# Shaping a nanobody against a Rhodobacterales carrier domain-containing protein

Target sequence: MTPDNRIAELKKQTAEMLEISESDLEKVNMSDITGYDSMGKINVSLIIEELFEYEIDFDTLDSAEKFSDICNIIVAKG

Starting nanobody: QVQLQESGGGLVQAGGSLRLSCAASGTISRIRAMGWYRQAPGKERELVASILRRGGTLYADSVKGRFTISRDNAKNTVYLQMNSLKPEDTAVYYCAVNGIELGEIITVKIYWGQGTQVTVSS

This is the structural model for those sequences.
């Protein structure tokens, strides 16, 4: 799977897990998503690890304001 | 079919320490995160600490600096060292394991232990 395809899959899987649309996932602050609590953060980290073989550090994950910031962090580590 | 065996709870005076352990066994395809949640009477279950496969940790703010989570991947066992215990830490503590199931979509599942009582007296 190419990097762009993995980012698209991350968006799809994250939106499904957080029970919001992909469009809303792109627009909103992560802190405003009801499902993005401690359990949601663990689950997002596991999706990232499965798609990218990268264990994102939770402090790094918490620094991301938008979903696009999470994606940029992953790409920068690649 | 996942079995979680918790141990280490009990009664302790404020300022004391306890160490919880939880061994996971059974048929889960991929154990990823292991951790501890707690629930006091009349309250919602809350995360205490979680640890990822390569050692990344997440702690509740209320326990940072006092509790330390660790894991032994060879034994599929997670530990919680609880120091400087406060009466507010009194709760049933639940071991939790997150696994990944692969299919057409990625499914993250959580498995729960039966719980162990921790009581901190003043």
């Amino acid at each position: 799977m190419t990097p762009d395809n993995r980012i698209a899959e991350l968006k799809k899987q994250t939106a499904e897990m957080l029970e919001i649309s992909e469009s809303d996932l792109e627009k909103v602050n992560m802190s405003d998503i009801t499902g993005y609590d401690s359990m949601g953060k663990i689950n997002v980290s596991l999706i990232i690890e499965e798609l990218f073989e990268y264990e994102i550090d939770f402090d790094t994950l918490d620094s991301a304001e938008k979903f696009s910031d999470i994606c940029n962090i992953i790409v920068a580590k690649g | 079919q996942v079995q979680l065996q918790e141990s280490g709870g009990g009664l302790v005076q404020a300022g004391g320490s306890l160490r919880l352990s939880c061994a996971a066994s059974g048929t889960i395809s991929r154990i990823r995160a292991m951790g501890w949640y707690r629930q006091a009477p009349g309250k919602e279950r809350e995360l205490v600490a979680s640890i990822l496969r390569r050692g990344g940790t997440l702690y509740a703010d209320s326990v940072k600096g006092r509790f330390t989570i660790s894991r032994d991947n060879a034994k599929n066992t997670v530990y919680l060292q609880m120091n400087s215990l406060k009466p507010e830490d009194t709760a049933v503590y639940y071991c939790a394991v997150n696994g990944i199931e692969l299919g057409e979509i990625i499914t993250v599942k959580i498995y729960w232990g039966q719980g162990t009582q921790v009581t901190v007296s003043s």

The site on this carrier domain-containing protein is mostly helical. Target M39, I42, L46, I47, L51 and F58 offer hydrophobic surface, bordered by acidic E49, E50 and loop residue E55, with Q13 and E16 on another helix. All structures and outcomes here are computed, so each shift in binding is a prediction rather than a measurement.

Numbering is sequential along each chain, with no antibody scheme, and residues are the binder's unless marked as the target's. Each step changes the template, the best design so far.

## The acidic border and its hydrophobic neighbours

Q: Step 1: what do L58F in CDR2 and L102Y in CDR3 do?

A: The variant is less likely to bind, by the model, and the template stays. Y102 trades packing against target E50 for a hydrogen bond. The new ring at 58 still meets target S38 and F58 but loses target I42, perhaps fitting less well than leucine. Either change could be responsible.

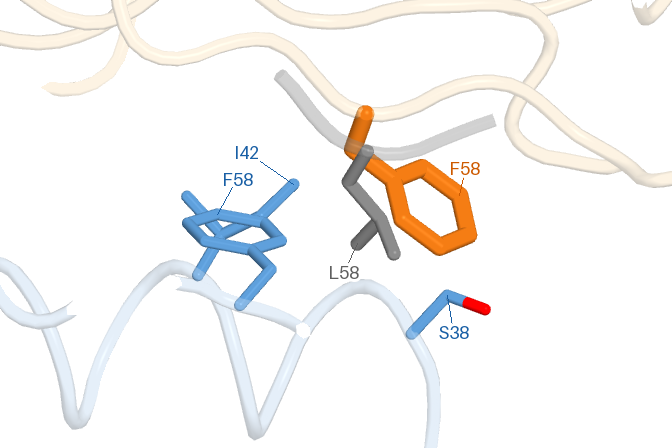
L58F beside target S38, I42 and F58, with the old side chain gray, the new one orange and target residues blue. Here and below, any dashes link polar atoms that lie close in one sampled model; the description keeps to bonds found in a majority of the models.

Q: Step 2: how do L102T and I105L, both in CDR3, fare?

A: They are far inferior by the score and are dropped. In the template, L102 lies against target E50 and I105 grazes target Q13 and E16. The variant cannot be placed reliably, so contacts offer no explanation.

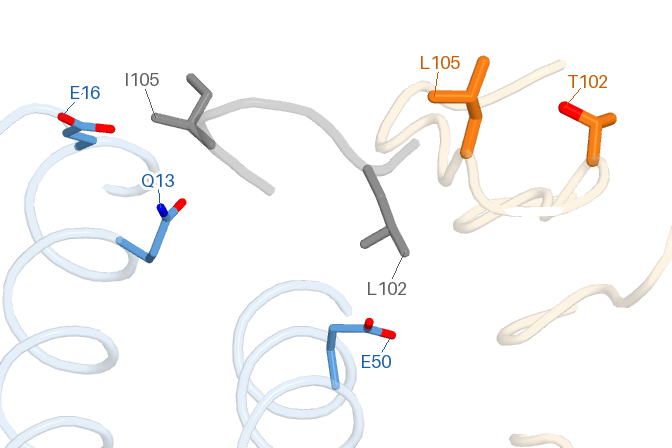
I105L and L102T, laid onto the earlier design's pose, with target Q13, E16 and E50.

Q: Step 3: what follows from R30G in CDR1 with G56L in CDR2?

A: Binding becomes much less likely, by the model, so neither is kept. R30's salt bridge to target E50 disappears. L56 touches target E55, D57 and F58, but positions 54 and 56 lose their backbone hydrogen bonds to target E55. Leucine may displace the loop, and new contacts (R54 with target E49, I110 with target M39) do not appear to compensate.

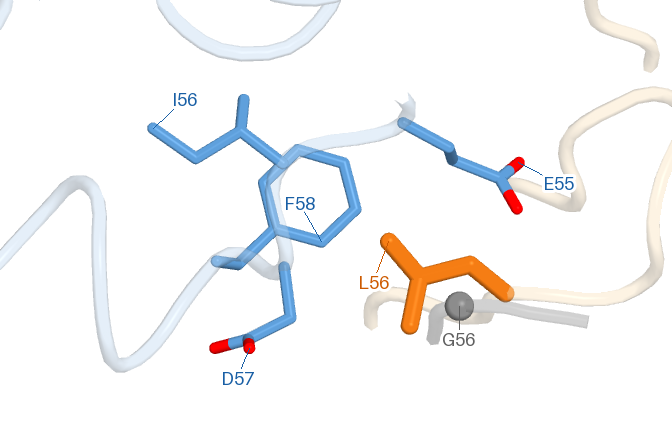
G56L with target E55, I56, D57 and F58.

Q: Step 4: what if R53E reverses a charge in CDR2?

A: The result is inferior by the score, and arginine stays. A salt bridge to target E49 gives way to neighbouring negative charges, which probably repel.

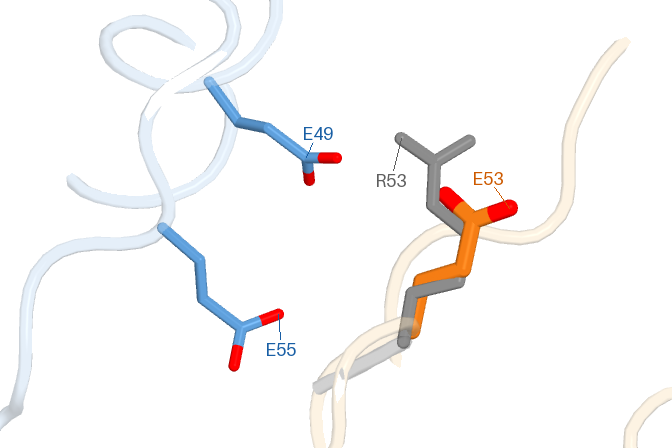
R53E with target E49 and E55.

Q: Step 5: what about A33V in CDR1 together with G56V?

A: By the model, this pair is far less likely to bind and is set aside. A33 rests on target L46 in the template, while the G56 backbone bonds to target E55. Branched side chains may crowd either spot, but the variant has no dependable structure to show it.

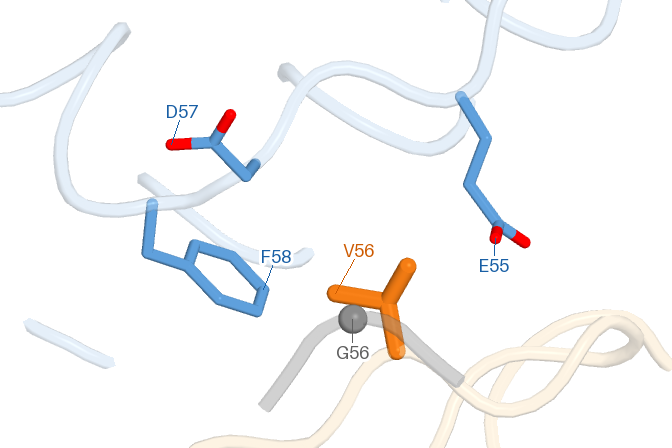
G56V with target E55, D57 and F58.

Q: Step 6: what does R53K, which keeps the positive charge, do?

A: Lysine is inferior by the score and is not adopted. It makes a backbone hydrogen bond to target E55, and I106 gains target I47, but the salt bridge to target E49 is gone. Together with step 4, this suggests that arginine's reach and shape matter as well as its charge.

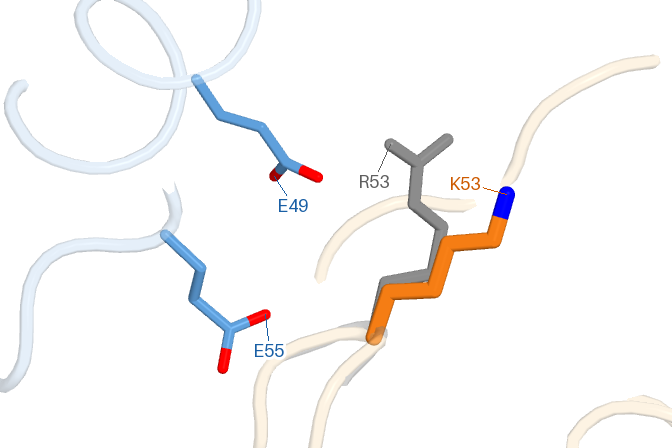
R53K with target E49 and E55.

Q: Step 7: what happens with R30H alone?

A: Binding is about as likely as before, by the model, and the template stands. Histidine gives up the salt bridge to target E50 and finds no lasting replacement. That bridge seems dispensable, perhaps because R32 also pairs with target E50.

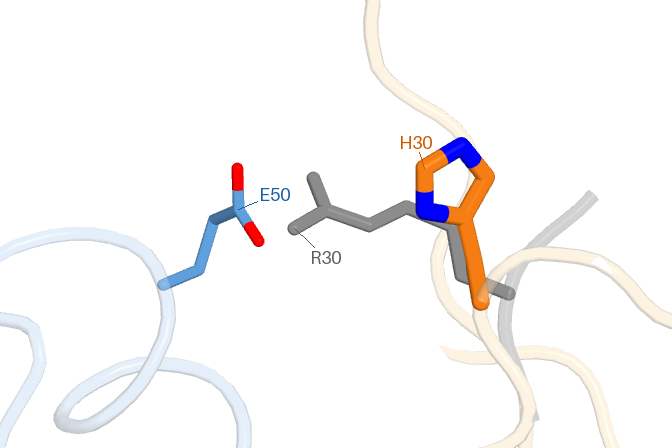
R30H with target E50.

## The helical face and CDR3

Q: Step 8: how does I110L in CDR3 compare?

A: It is level by the score, so isoleucine remains. Leucine settles against target M39, which isoleucine only brushes. Framework Y37 and W112 already cover that methionine, which may leave little to gain.

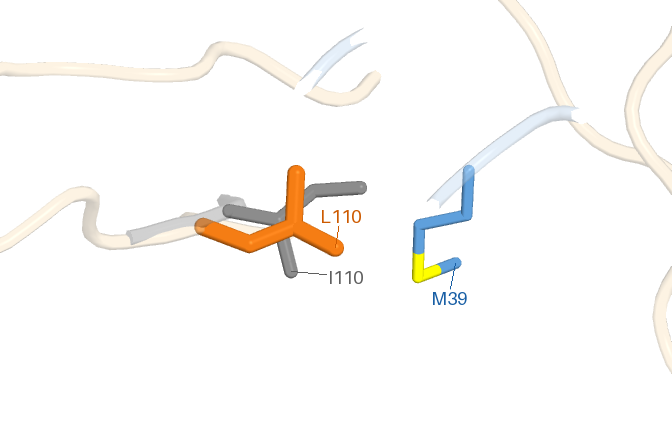
I110L with target M39.

Q: Step 9: what comes of A33Y with L58P?

A: The design is far inferior by the score and is discarded. In the template, A33 meets target L46 and L58 meets target S38, I42 and F58. No trustworthy arrangement emerges for the variant, so crowding by tyrosine or backbone strain from proline is only a guess.

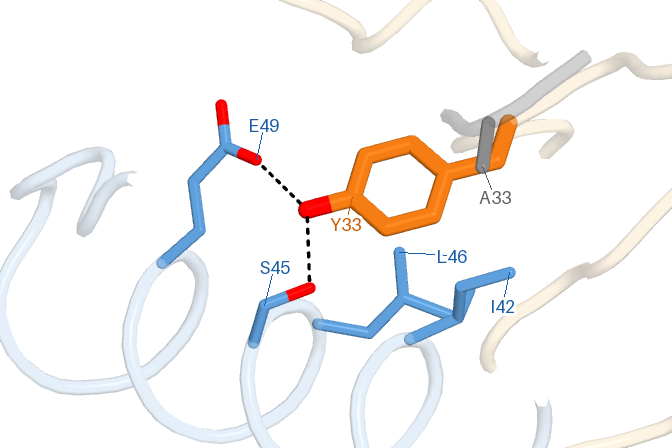
A33Y with target I42, S45, L46 and E49.

Q: Step 10: what do I105L and V108I do in CDR3?

A: They make binding more likely, by the model, and both enter the template. L105 turns a glancing touch into packing against target K12, Q13 and E16. I108 keeps valine's contact with target N43 and reaches target L46 and I47, while I110 now meets target M39. Fuller packing plausibly helps, though neither change is isolated. I105L also appears in step 2, so its fate depends on its partner.

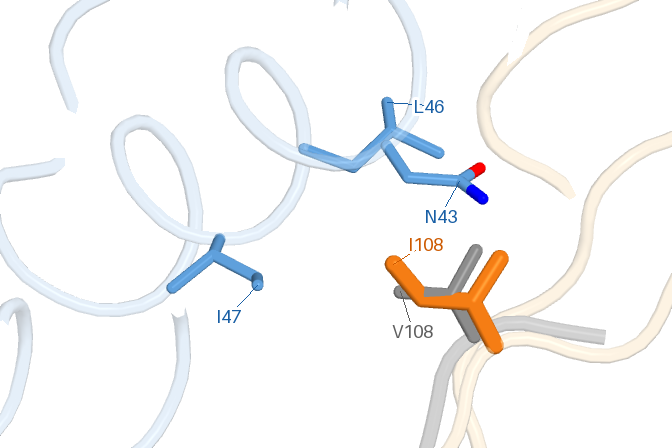
V108I with target N43, L46 and I47.

Q: Step 11: what about R54K in CDR2 with I106V in CDR3?

A: By the score the pair is far inferior, and the template holds. K54 preserves arginine's contacts with target E55. V106 retains its backbone bond to target Q13 but loses target L51, and I110 leaves target M39. Lost hydrophobic contact is a plausible cause, though R54K may contribute.

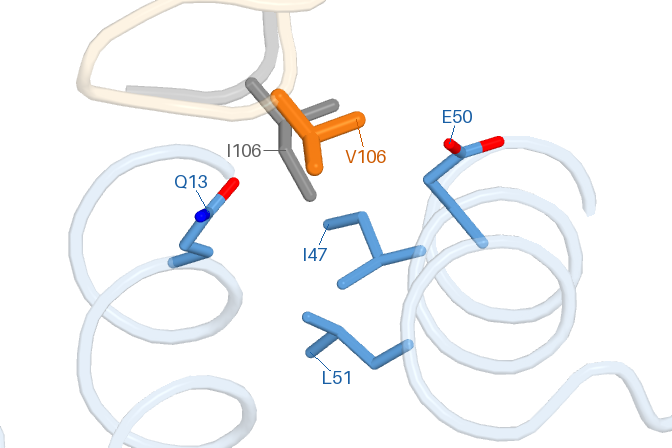
I106V with target Q13, I47, E50 and L51.

Q: Step 12: how do G99R and K109Y in CDR3 fare?

A: This variant is superior by the score and becomes the template. Neither position holds a consistent contact with the target before or after, so the contacts leave the gain unexplained.

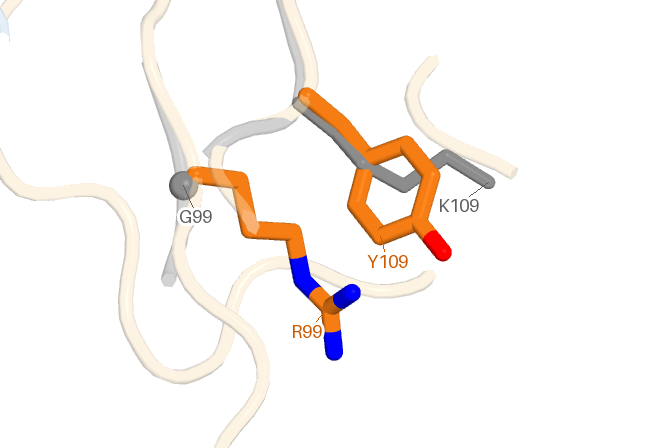
G99R and K109Y, with no target residue close enough to draw.

Q: Step 13: what does shortening a CDR3 side chain with I100V do?

A: The design is no more or less likely to bind, by the model, and I100 stays. Valine keeps the packing against target E50 and adds target L46, while R30 regains a bridge to target E50. Extra contacts need not improve a prediction.

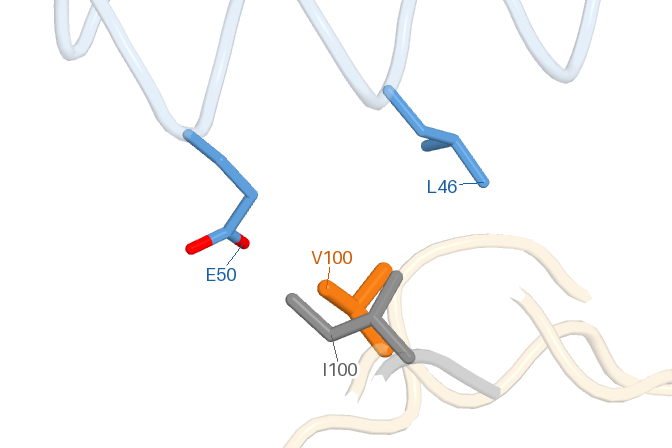
I100V with target L46 and E50.

Q: Step 14: and L102I?

A: The two are about equal by the score, so leucine is retained. Both isomers lie against target E50, which seems indifferent to where the chain branches.

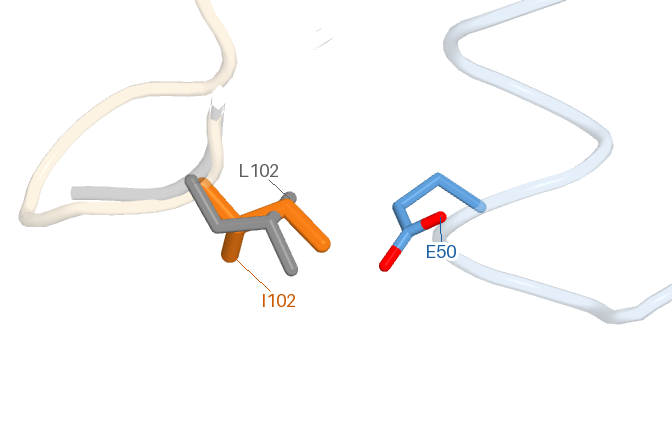
L102I with target E50.

## CDR2 and the surface around target L46, E55 and F58

Q: Step 15: what happens when G56A adds a methyl group?

A: Binding is more likely, by the model, and A56 joins the template. It keeps glycine's backbone bond to target E55 and adds packing against target E55 and F58. R53 and G55 gain backbone bonds to target E55, and L58 renews contact with target S38. A methyl probably fills a small space and steadies the loop, where the leucine and valine of steps 3 and 5 may be too bulky.

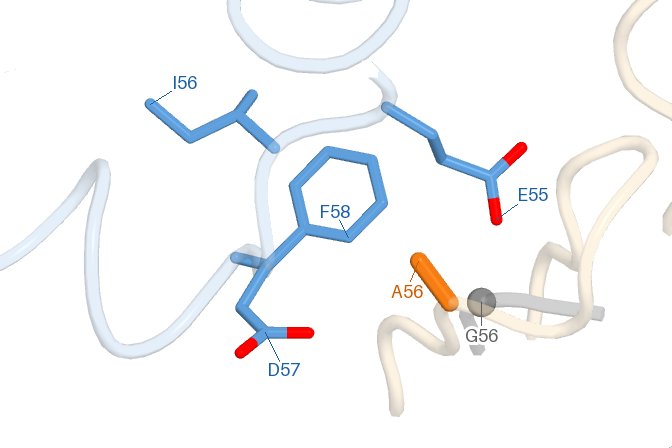
G56A with target E55, I56, D57 and F58.

Q: Step 16: how does L52F in CDR2 turn out?

A: It is far inferior by the score, and leucine stays. The ring keeps target E55 and F58 and adds target I42, S45 and L46. However, A33 loses target L46, S50 loses target I42 and A56 loses target F58. The larger residue seems to prop its neighbours away from the surface.

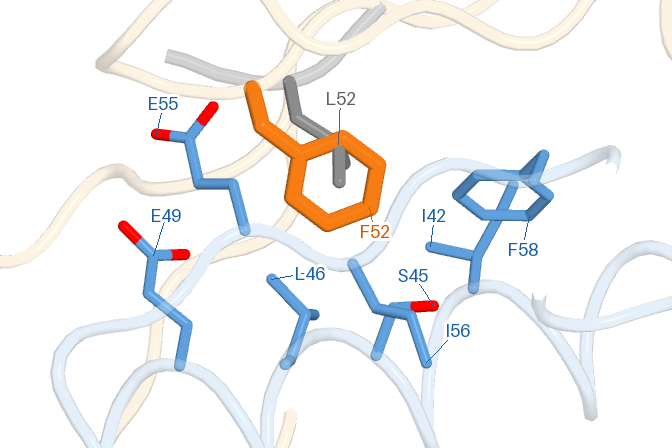
L52F with target I42, S45, L46, E55 and F58.

Q: Step 17: what about L52I with L58M?

A: The model makes this pair less likely to bind, so it is left behind. Both positions keep their partners, and I52 adds target L46. Yet L47 loses target I42, I108 loses target L46, and R53 loses its backbone bond to target E55. Either new shape may disturb the wider fit.

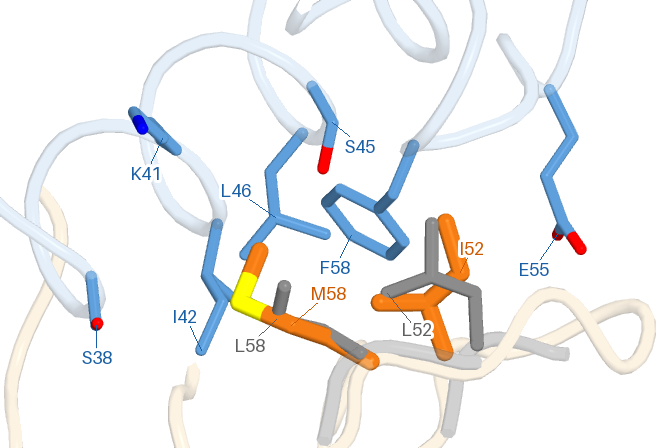
L52I and L58M with target S38, I42, L46, E55 and F58.

Q: Step 18: what do A33I and I106V do together?

A: They leave the design much less likely to bind, by the model, and are not kept. I33 adds target I42 to its contact with target L46, while V106 keeps only its backbone bond to target Q13, losing its packing against target Q13, I47, E50 and L51. L47, S50 and G55 also lose contacts, although R32 and R54 gain salt bridges to target E49 and E55 respectively. The pattern echoes step 11, but again I106V is not isolated.

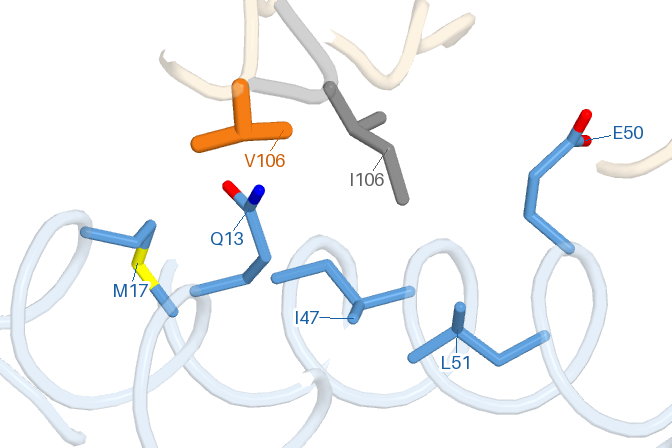
I106V with target Q13, M17, I47, E50 and L51.

## The whole interface

The best design is the template from step 15, carrying G56A, G99R, I105L, V108I and K109Y. By the model it is far more likely to bind than the start, and its interface is predicted with confidence.

Final nanobody: QVQLQESGGGLVQAGGSLRLSCAASGTISRIRAMGWYRQAPGKERELVASILRRGATLYADSVKGRFTISRDNAKNTVYLQMNSLKPEDTAVYYCAVNRIELGELITIYIYWGQGTQVTVSS

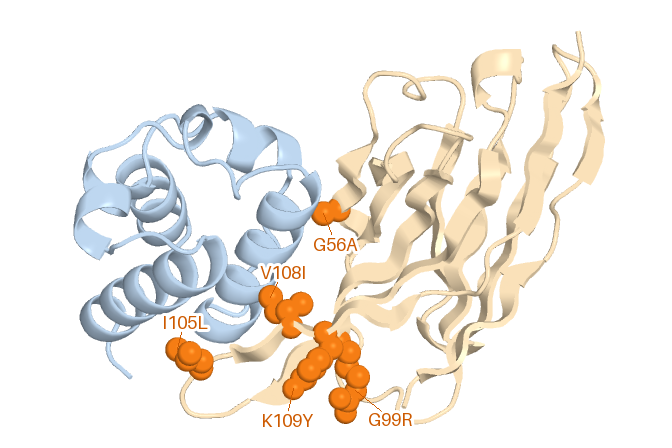
The final complex, with the target pale blue, the binder pale orange and side chains that differ from the start as orange spheres.

The predictions favor a CDR2 whose backbone, from 53 to 56, hydrogen-bonds to target E55. They prefer arginine at 53 for target E49, a small alanine at 56, and leucines at 52 and 58 against target F58. In CDR3 they favor full-sized aliphatic side chains: L105 against target Q13 and E16, I106 against target I47 and L51, and I108 against target N43 and L46. R32, Y37, L47, S50 and N98 also carry the interface, though no step varies them.

The predictions count against glutamate or lysine at 53 and phenylalanine at 52. On the weaker evidence of paired changes, they also disfavor residues larger than alanine at 33 or 56, replacing L58, and shortening I106. Above all, they favor side chains that fill the available space without costing their neighbours contact with the target.